Scientist: The target is profilin-2 from Caenorhabditis elegans, a small actin-binding protein. Its sequence is: MSGWDDYIKLLFGKSPAIKRAAIIGSDGSVWARSGDANAFRATEVELKRFAALFNDINSVPGTGADLEEIHYIVPRVEEKLIFGKKEQTGFFAAKTNQAIVIAMYEGDNAQSASVRAGVEYIAQYLASSGY

The binder is a nanobody, starting from this sequence: AVQLQASGGGFVQPGGSLRLSCAASGFEFIVSMMGWFRQAPGKEREFVSAIRSPGSRTYYADSVKGRFTISRDNSKNTVYLQMNSLRAEDTATYYCARQSKPRGIEYFRSGLDLVWGQGTQVTVSS

Modelled complex:
């Protein structure tokens, strides 16, 4: 999975508001994650539960979502996209057939737009590549 | 501006080897399918090989399978074509190509809507 780190770097380049990121398999397995000062700290157990949210995505706004032991409200979902928010932080997660692209961000609504665009850009490319 | 600069062509005897390089800039390399086409005098440009990331998925024309190997180095934004066991019929101008829209391999093989680099000449002759 060594080539997957390149996509983490590209995702960080899409918005300075992105603070942590990961690409995981639809089963919750980690394909790549940001490290060092930007360490993405969700466990594989937590990521398995998180990935399963996409199996019943319309119920997610009622329960919220957890990542890195942080609970996020989910104001709404789209077919393959979950947006989570907590105060001035949040996340976007986009699912393909085999992968989920996750970016954790800090900032207001204006900054969240660039984060969403970056996440969807990577997810669309992975989907076109057979993932 | 998008730039694709192919190099490494030359004269080689049958059975010899050459390595072509294509240095790329001006676009997001790791989200692009890259590849090679060739054109002999009087013939149409034909697909040779393609590679996409991630997973290093590779594709080859039947005429070059087992003899040519495509690879990419994402840290250098460069695609390579290692050509072994060269034959006279491999003589052509070789072009590096980039798929600008995220589409499948069959669309790439068609040669439509690709961005082309300058060619590099490969001549296989005694």
């Amino acid at each position: 999975m060594s080539g997957w780190d390149d996509y983490i770097k590209l995702l960080f380049g899409k918005s300075p508001a992105i603070k942590r990121a990961a690409i995981i398999g639809s089963d919750g397995s980690v394909w790549a994650r940001s490290g060092d000062a930007n360490a993405f700290r969700a466990t594989e157990v937590e990521l398995k539960r998180f990935a399963a949210l996409f199996n019943d995505i319309n119920s997610v706004p009622g329960t919220g979502a957890d990542l890195e032991e942080i609970h996020y409200i989910v104001p709404r979902v789209e077919e393959k996209l979950i947006f989570g928010k907590k105060e001035q932080t949040g996340f976007f997660a986009a699912k393909t057939n085999q992968a989920i692209v996750i970016a954790m961000y800090e900032g207001d609504n204006a900054q969240s737009a660039s984060v969403r665009a970056g996440v969807e850009y990577i997810a669309q490319y992975l989907a076109s590549s057979g993932y | 501006a998008v730039q694709l600069q192919a190099s490494g062509g030359g004269f080689v005897q049958p059975g010899g080897s050459l390595r072509l390089s294509c240095a790329a800039s001006g676009f997001e390399f790791i989200v692009s399918m890259m590849g090679w086409f060739r054109q002999a005098p009087g013939k149409e440009r034909e697909f040779v090989s393609a590679i996409r990331s991630p997973g290093s998925r590779t594709y080859y024309a039947d005429s070059v399978k087992g003899r040519f190997t495509i690879s990419r180095d994402n840290s250098k934004n460069t695609v390579y074509l290692q050509m072994n066991s060269l034959r006279a019929e491999d003589t052509a101008t070789y072009y590096c190509a980039r798929q600008s829209k995220p589409r499948g391999i069959e669309y790439f093989r068609s040669g439509l809507d690709l961005v082309w680099g300058q060619g590099t000449q490969v001549t296989v002759s005694s």

Which part of the target are we discussing?

Colleague: A largely helical surface formed by both ends of the chain. It includes Trp4, Asp6, Tyr7, Leu10 and Lys14, and much of the stretch from Tyr121 to the loop residue Tyr131. Numbering is sequential along each chain, with no antibody scheme applied. All structures and binding effects here are computed, and none has been tested by experiment.

Scientist: The first variant has valine in place of Ile30 and leucine in place of Val31 in the binder's CDR1, and asparagine in place of Ser53 in CDR2. What happens?

Colleague: The starting design has no reliable placement on the target, so the old contacts are unknown. Predicted affinity falls. The variant cannot be placed reliably either, which leaves the result unexplained.

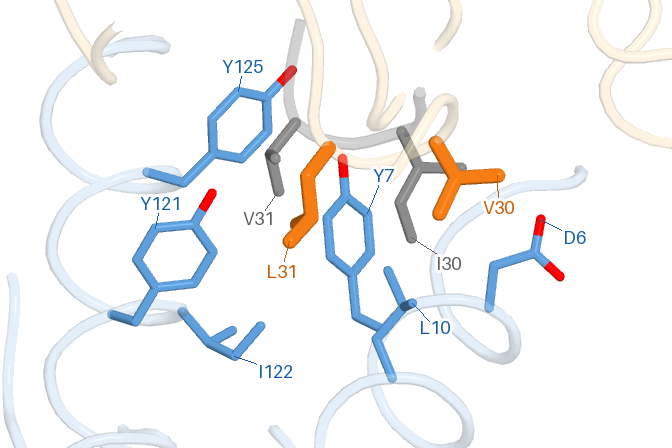
Leucine in place of Val31 and valine in place of Ile30, with old side chains gray, new ones orange and target residues, including Tyr7, Leu10 and Tyr125, blue. Only one of the repeated predictions is pictured each time, with dashes for its possible hydrogen bonds; the text follows the consensus of the predictions, so the two can differ.

Scientist: What about phenylalanine in place of both Glu28 in CDR1 and Ser53, with alanine in place of Arg57 in CDR2?

Colleague: Again the old contacts are unknown. The combination is predicted to be deleterious. No dependable binding mode emerges, and the starting design remains the current lead.

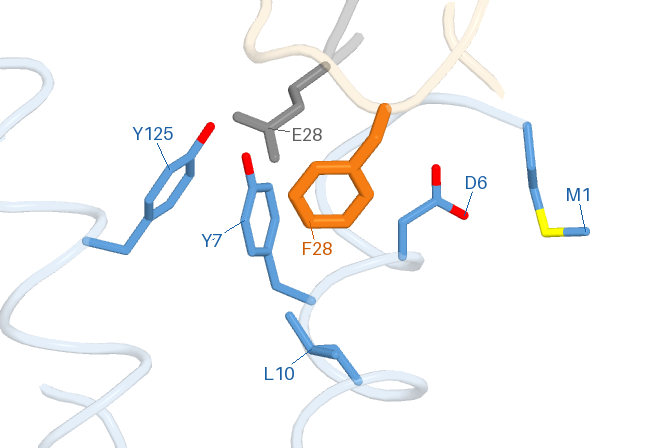
Phenylalanine in place of Glu28, with the old binder overlaid on the new pose and target Asp6, Tyr7, Leu10 and Tyr125 shown.

Scientist: And glutamine in place of Arg52 and asparagine in place of Ser53 in CDR2, with phenylalanine in place of Pro102 in CDR3?

Colleague: Predicted affinity rises, and all three substitutions enter the current lead, which now has a defined position. Binder Gln52 rests against target Ser129, and binder Asn53 makes a backbone hydrogen bond to target Tyr125. Binder Phe102 lies against target Tyr121, Gln124 and Tyr125. An aromatic ring plausibly suits that tyrosine-rich helix, but no single substitution can take the credit. Asn53 also appears in the first variant, so it does not guarantee a gain.

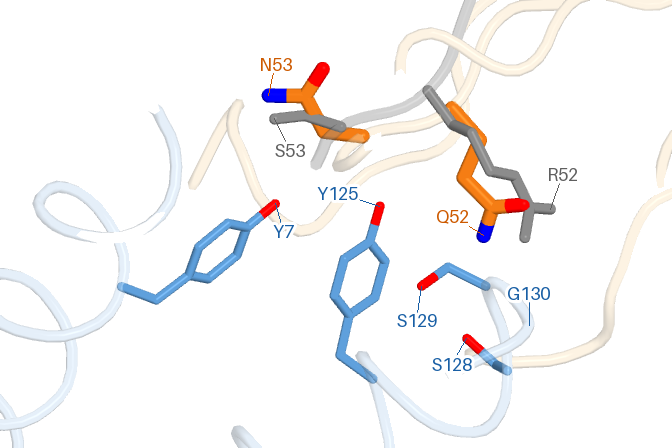
Asparagine in place of Ser53 and glutamine in place of Arg52, with target Tyr7, Tyr125, Ser128 and Ser129.

Scientist: Next, the binder takes methionine in place of Ile30, tyrosine in place of Val31 and tryptophan in place of Asn53. What do the old residues touch?

Colleague: Ile30 sits against target Asp6, Tyr7 and Leu10, with a backbone hydrogen bond to Tyr7. Val31 nestles among target Tyr7, Leu10, Tyr121 and Tyr125, and Asn53 has its bond to target Tyr125. Predicted affinity falls sharply, and the binding mode becomes uncertain. The longer or bulkier side chains may overfill a close fit, though their effects cannot be separated.

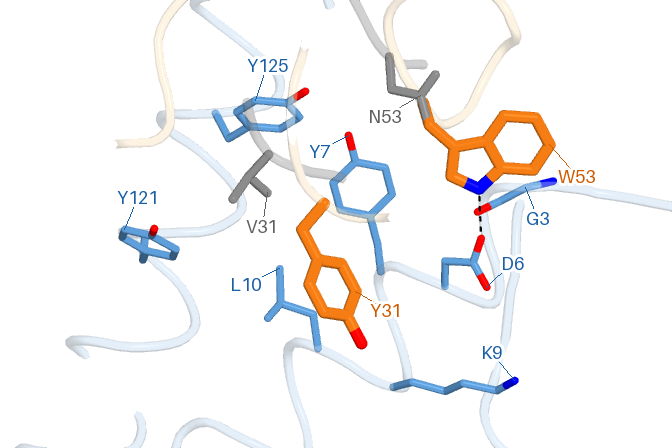
Tyrosine in place of Val31 and tryptophan in place of Asn53, with target Tyr7, Leu10, Tyr121 and Tyr125.

Scientist: Suppose the binder has alanine in place of Val31, serine in place of Arg57 and glycine in place of Phe102.

Colleague: Val31 and Phe102 both meet the target's Tyr121 and Tyr125, while Arg57 hydrogen-bonds to the backbone of target Ser129. This is predicted to be strongly deleterious, and no reliable placement remains. Trimming all three probably removes nonpolar packing along with the reach needed for that hydrogen bond.

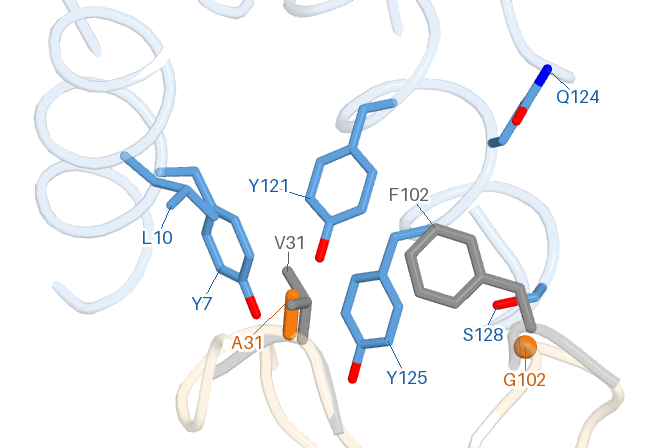
Alanine in place of Val31 and glycine in place of Phe102, with target Tyr7, Leu10, Tyr121, Gln124 and Tyr125.

Scientist: What does proline in place of Gly55 do alone?

Colleague: That CDR2 glycine only grazes target Tyr131. Predicted affinity falls, and the new contacts cannot be trusted. With so little contact to lose, the cause may be loop shape, since proline restricts the backbone and removes its amide hydrogen.

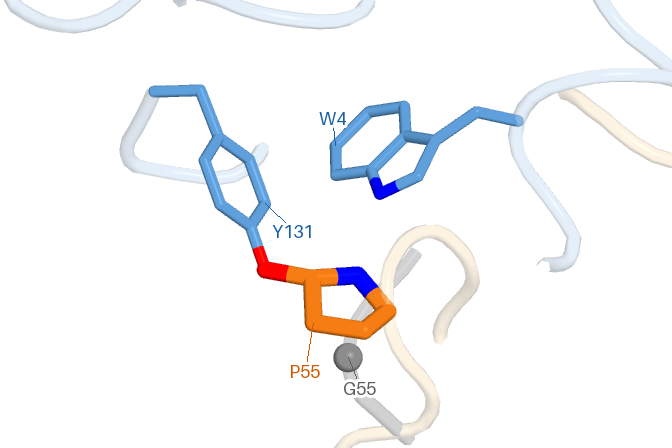
Proline in place of Gly55, with target Trp4 and Tyr131.

Scientist: And isoleucine in place of the binder's Asn53?

Colleague: The asparagine makes the backbone hydrogen bond to target Tyr125. There is a large fall in predicted affinity, and the nanobody loses its defined position. A backbone bond does not by itself explain a side-chain preference, but a branched, nonpolar residue may disfavor the loop shape that supports it.

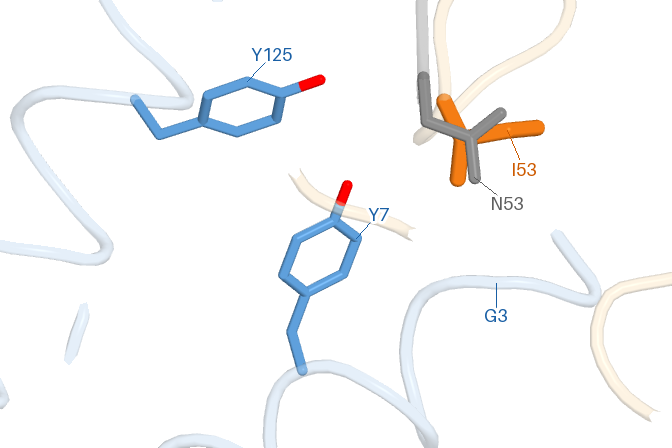
Isoleucine in place of Asn53, with target Gly3, Tyr7 and Tyr125.

Scientist: Back in CDR1, how does glutamine in place of Glu28 fare?

Colleague: The glutamate forms a salt bridge with target Lys14, hydrogen-bonds to target Tyr121, and leans on both that tyrosine and target Leu10. The substitution is predicted to be strongly deleterious, leaving no dependable binding mode. Glutamine is about the same size but neutral, which suggests that the negative charge facing the lysine matters.

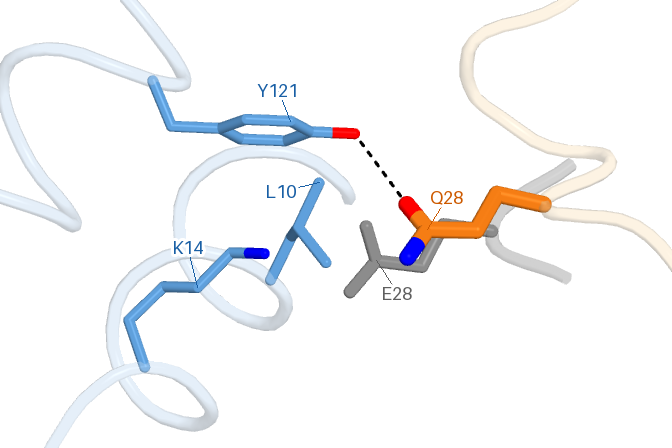
Glutamine in place of Glu28, with target Leu10, Lys14 and Tyr121.

Scientist: What if the binder has aspartate in place of Glu28, leucine in place of Val31 and proline in place of Phe102?

Colleague: The old residues supply the salt bridge to target Lys14 and much of the packing around target Tyr121 and Tyr125. Predicted affinity falls steeply, and the placement is again uncertain. Losing the aromatic ring or crowding the valine's space could be responsible, but this variant isolates none of the three.

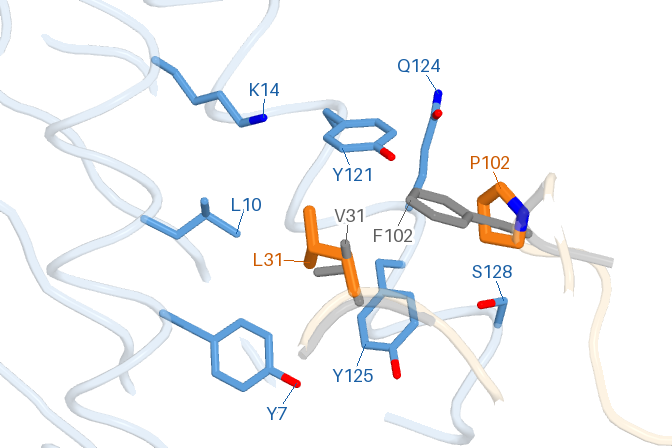
Leucine in place of Val31 and proline in place of Phe102, with target Tyr7, Leu10, Tyr121, Gln124 and Tyr125.

Scientist: How about tryptophan in place of the binder's Ile30?

Colleague: The isoleucine lies along target Asp6, Tyr7 and Leu10. Tryptophan is predicted to be highly deleterious. No trustworthy contacts remain, and its large ring system probably cannot fit against that helix.

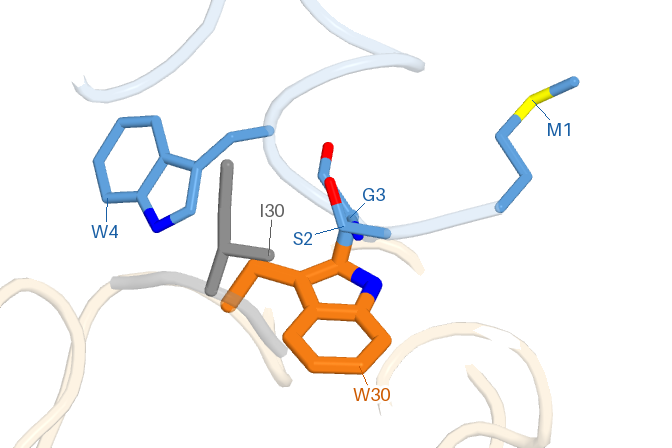
Tryptophan in place of Ile30, with the old binder overlaid on the new pose and target Met1, Ser2, Gly3 and Trp4 shown.

Scientist: And aspartate in place of the binder's Glu28, alone?

Colleague: The glutamate engages target Leu10, Lys14 and Tyr121. Predicted affinity rises, so Asp28 joins the current lead. It keeps the same salt bridge, hydrogen bond and packing partners, so the contacts do not explain the gain. Perhaps a shorter acid holds its charge in position with less flexibility to lose. The earlier triple containing aspartate therefore probably suffers from its leucine, its proline or both.

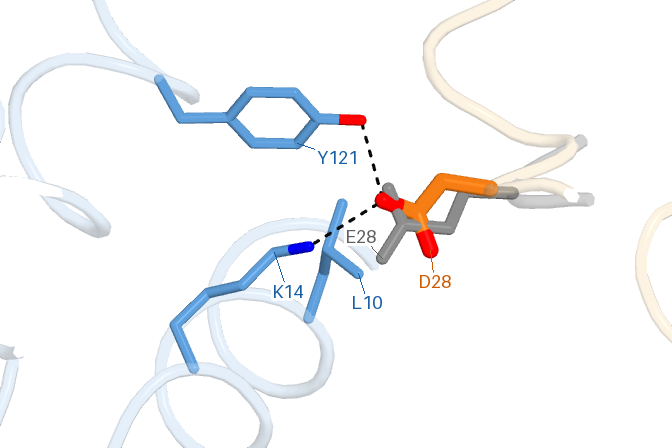
Aspartate in place of Glu28, with target Leu10, Lys14 and Tyr121.

Scientist: Now the binder takes threonine in place of Ser32, glutamate in place of Gly55 and arginine in place of Lys101. What follows?

Colleague: Ser32 in CDR1 brushes target Tyr125, Gly55 brushes target Tyr131, and Lys101 in CDR3 has no consistent target partner. The set is predicted to be deleterious and is not carried forward.

Binder Glu55 now lies against target Tyr131 and hydrogen-bonds to it, while Thr32 and Arg101 add no contact. Elsewhere, binder Val31 gains packing with target Leu10, binder Arg57 shifts its packing from target Ser129 to Tyr131, and binder Phe102 loses target Ser128. These mixed changes give no clear cause, and a new hydrogen bond evidently need not bring a net gain.

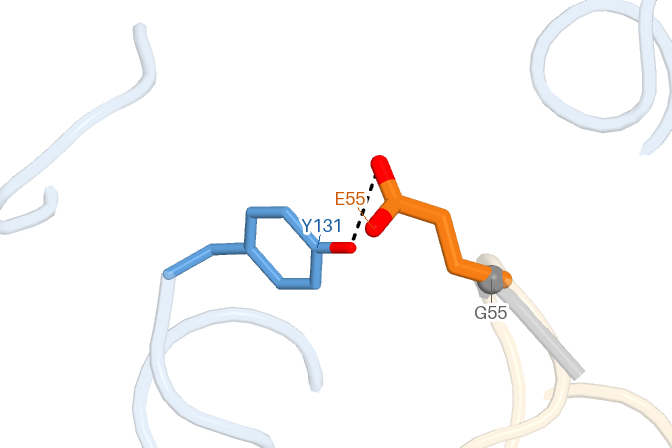
Glutamate in place of Gly55, with target Tyr131.

Scientist: What about glutamate in place of Gly55 and arginine in place of Lys101 again, now with alanine in place of Met33 in CDR1?

Colleague: Neither Met33 nor Lys101 consistently touches the target, and Gly55 has only its slight contact with target Tyr131. This combination is predicted to be beneficial and becomes the current lead. Binder Glu55 hydrogen-bonds to target Trp4 and Tyr131, binder Ala33 and Arg101 have no regular target partner, and binder Phe102 again loses target Ser128.

This variant differs from the previous one only at binder positions 32 and 33, so keeping serine, introducing alanine or both make the difference, perhaps by changing how the loops settle.

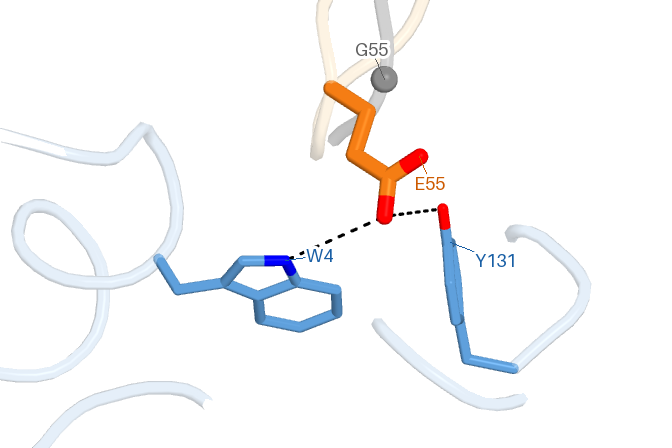
Glutamate in place of Gly55, with target Trp4 and Tyr131.

Scientist: How does the binder fare with methionine in place of Ile30, tyrosine in place of Gln52 and isoleucine in place of Phe102?

Colleague: Ile30 meets target Asp6, Tyr7 and Leu10, Gln52 meets target Ser129, and Phe102 meets target Tyr121, Gln124 and Tyr125. Predicted affinity falls a long way, and the binding mode is unresolved. Any of the three could be responsible. Positions 30 and 102 stay hydrophobic, so shape may matter there, or the tyrosine may be too bulky.

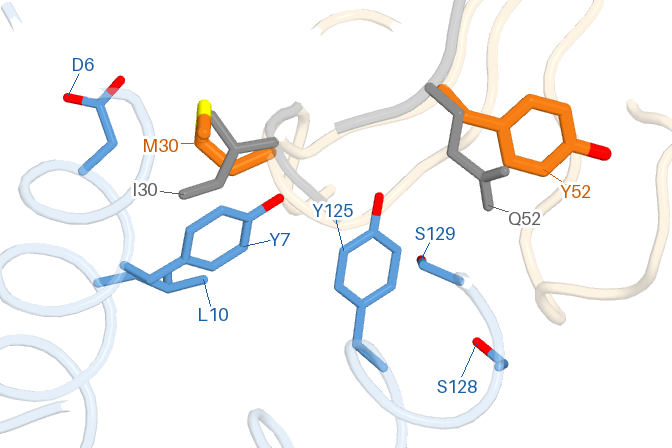
Methionine in place of Ile30 and tyrosine in place of Gln52, with target Asp6, Tyr7, Leu10, Tyr125 and Ser129.

Scientist: And glycine in place of the binder's Glu55?

Colleague: The glutamate hydrogen-bonds to target Trp4 and Tyr131. The reversal is predicted to be roughly neutral, and the current lead keeps Glu55. Glycine just skims target Tyr131, but binder Gln52 gains a hydrogen bond to target Tyr125, and the backbones of binder Gly104 and target Ser128 bond to each other. These may compensate, or the glutamate's bonds may be worth little. The earlier gain may thus owe more to Ala33 or Arg101, though neither is isolated.

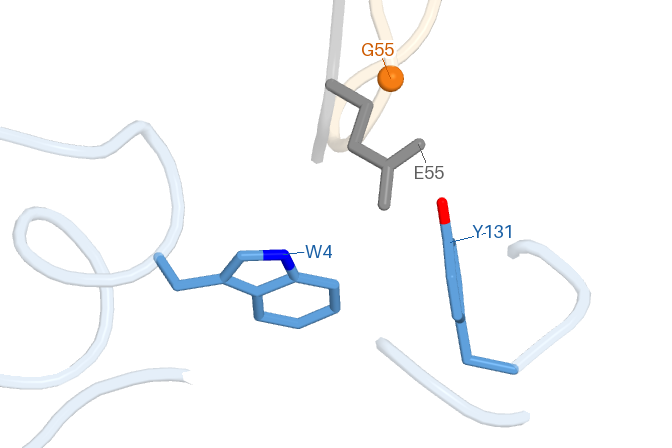
Glycine in place of Glu55, with target Trp4 and Tyr131.

Scientist: Which design is best overall?

Colleague: The one carrying Asp28, Ala33, Gln52, Asn53, Glu55, Arg101 and Phe102. Its predicted affinity is far above the starting design's, although confidence in the modeled interface is only moderate. Its sequence is: AVQLQASGGGFVQPGGSLRLSCAASGFDFIVSAMGWFRQAPGKEREFVSAIQNPESRTYYADSVKGRFTISRDNSKNTVYLQMNSLRAEDTATYYCARQSRFRGIEYFRSGLDLVWGQGTQVTVSS

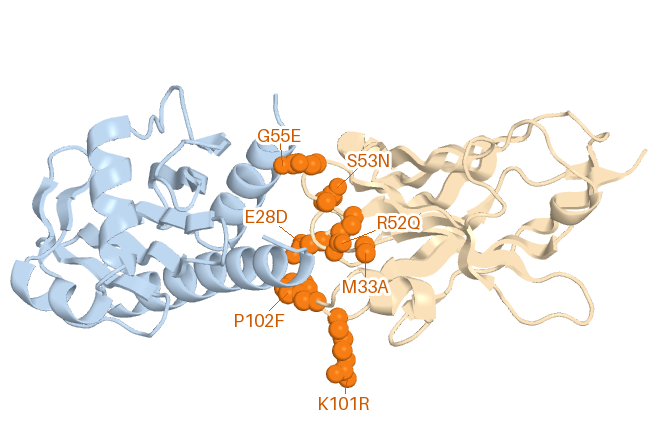
The whole final complex, with the target pale blue, the binder pale orange and side chains that differ from the start as orange spheres.

Scientist: So what does this target want from a binder?

Colleague: In CDR1, the predictions favor an acid at position 28 facing target Lys14, with aspartate ahead of glutamate. They favor the branched, nonpolar Ile30 and Val31 against the patch around target Tyr7, and in CDR3 the aromatic Phe102 against target Tyr121 and Tyr125.

In CDR2 they favor polar Gln52 and Asn53, with Arg57 reaching the backbone of target Ser129. Binder position 55 accepts glycine or glutamate. The evidence for positions 31, 52, 57 and 102 comes only from combined substitutions. Binder Pro54 sits among target Trp4, Tyr7, Leu126 and Tyr131, and framework Asn74 hydrogen-bonds to target Asp6, but neither is varied.

The clearest things to avoid in the binder, by these predictions, are losing the charge at 28, tryptophan at 30, isoleucine at 53 and proline at 55.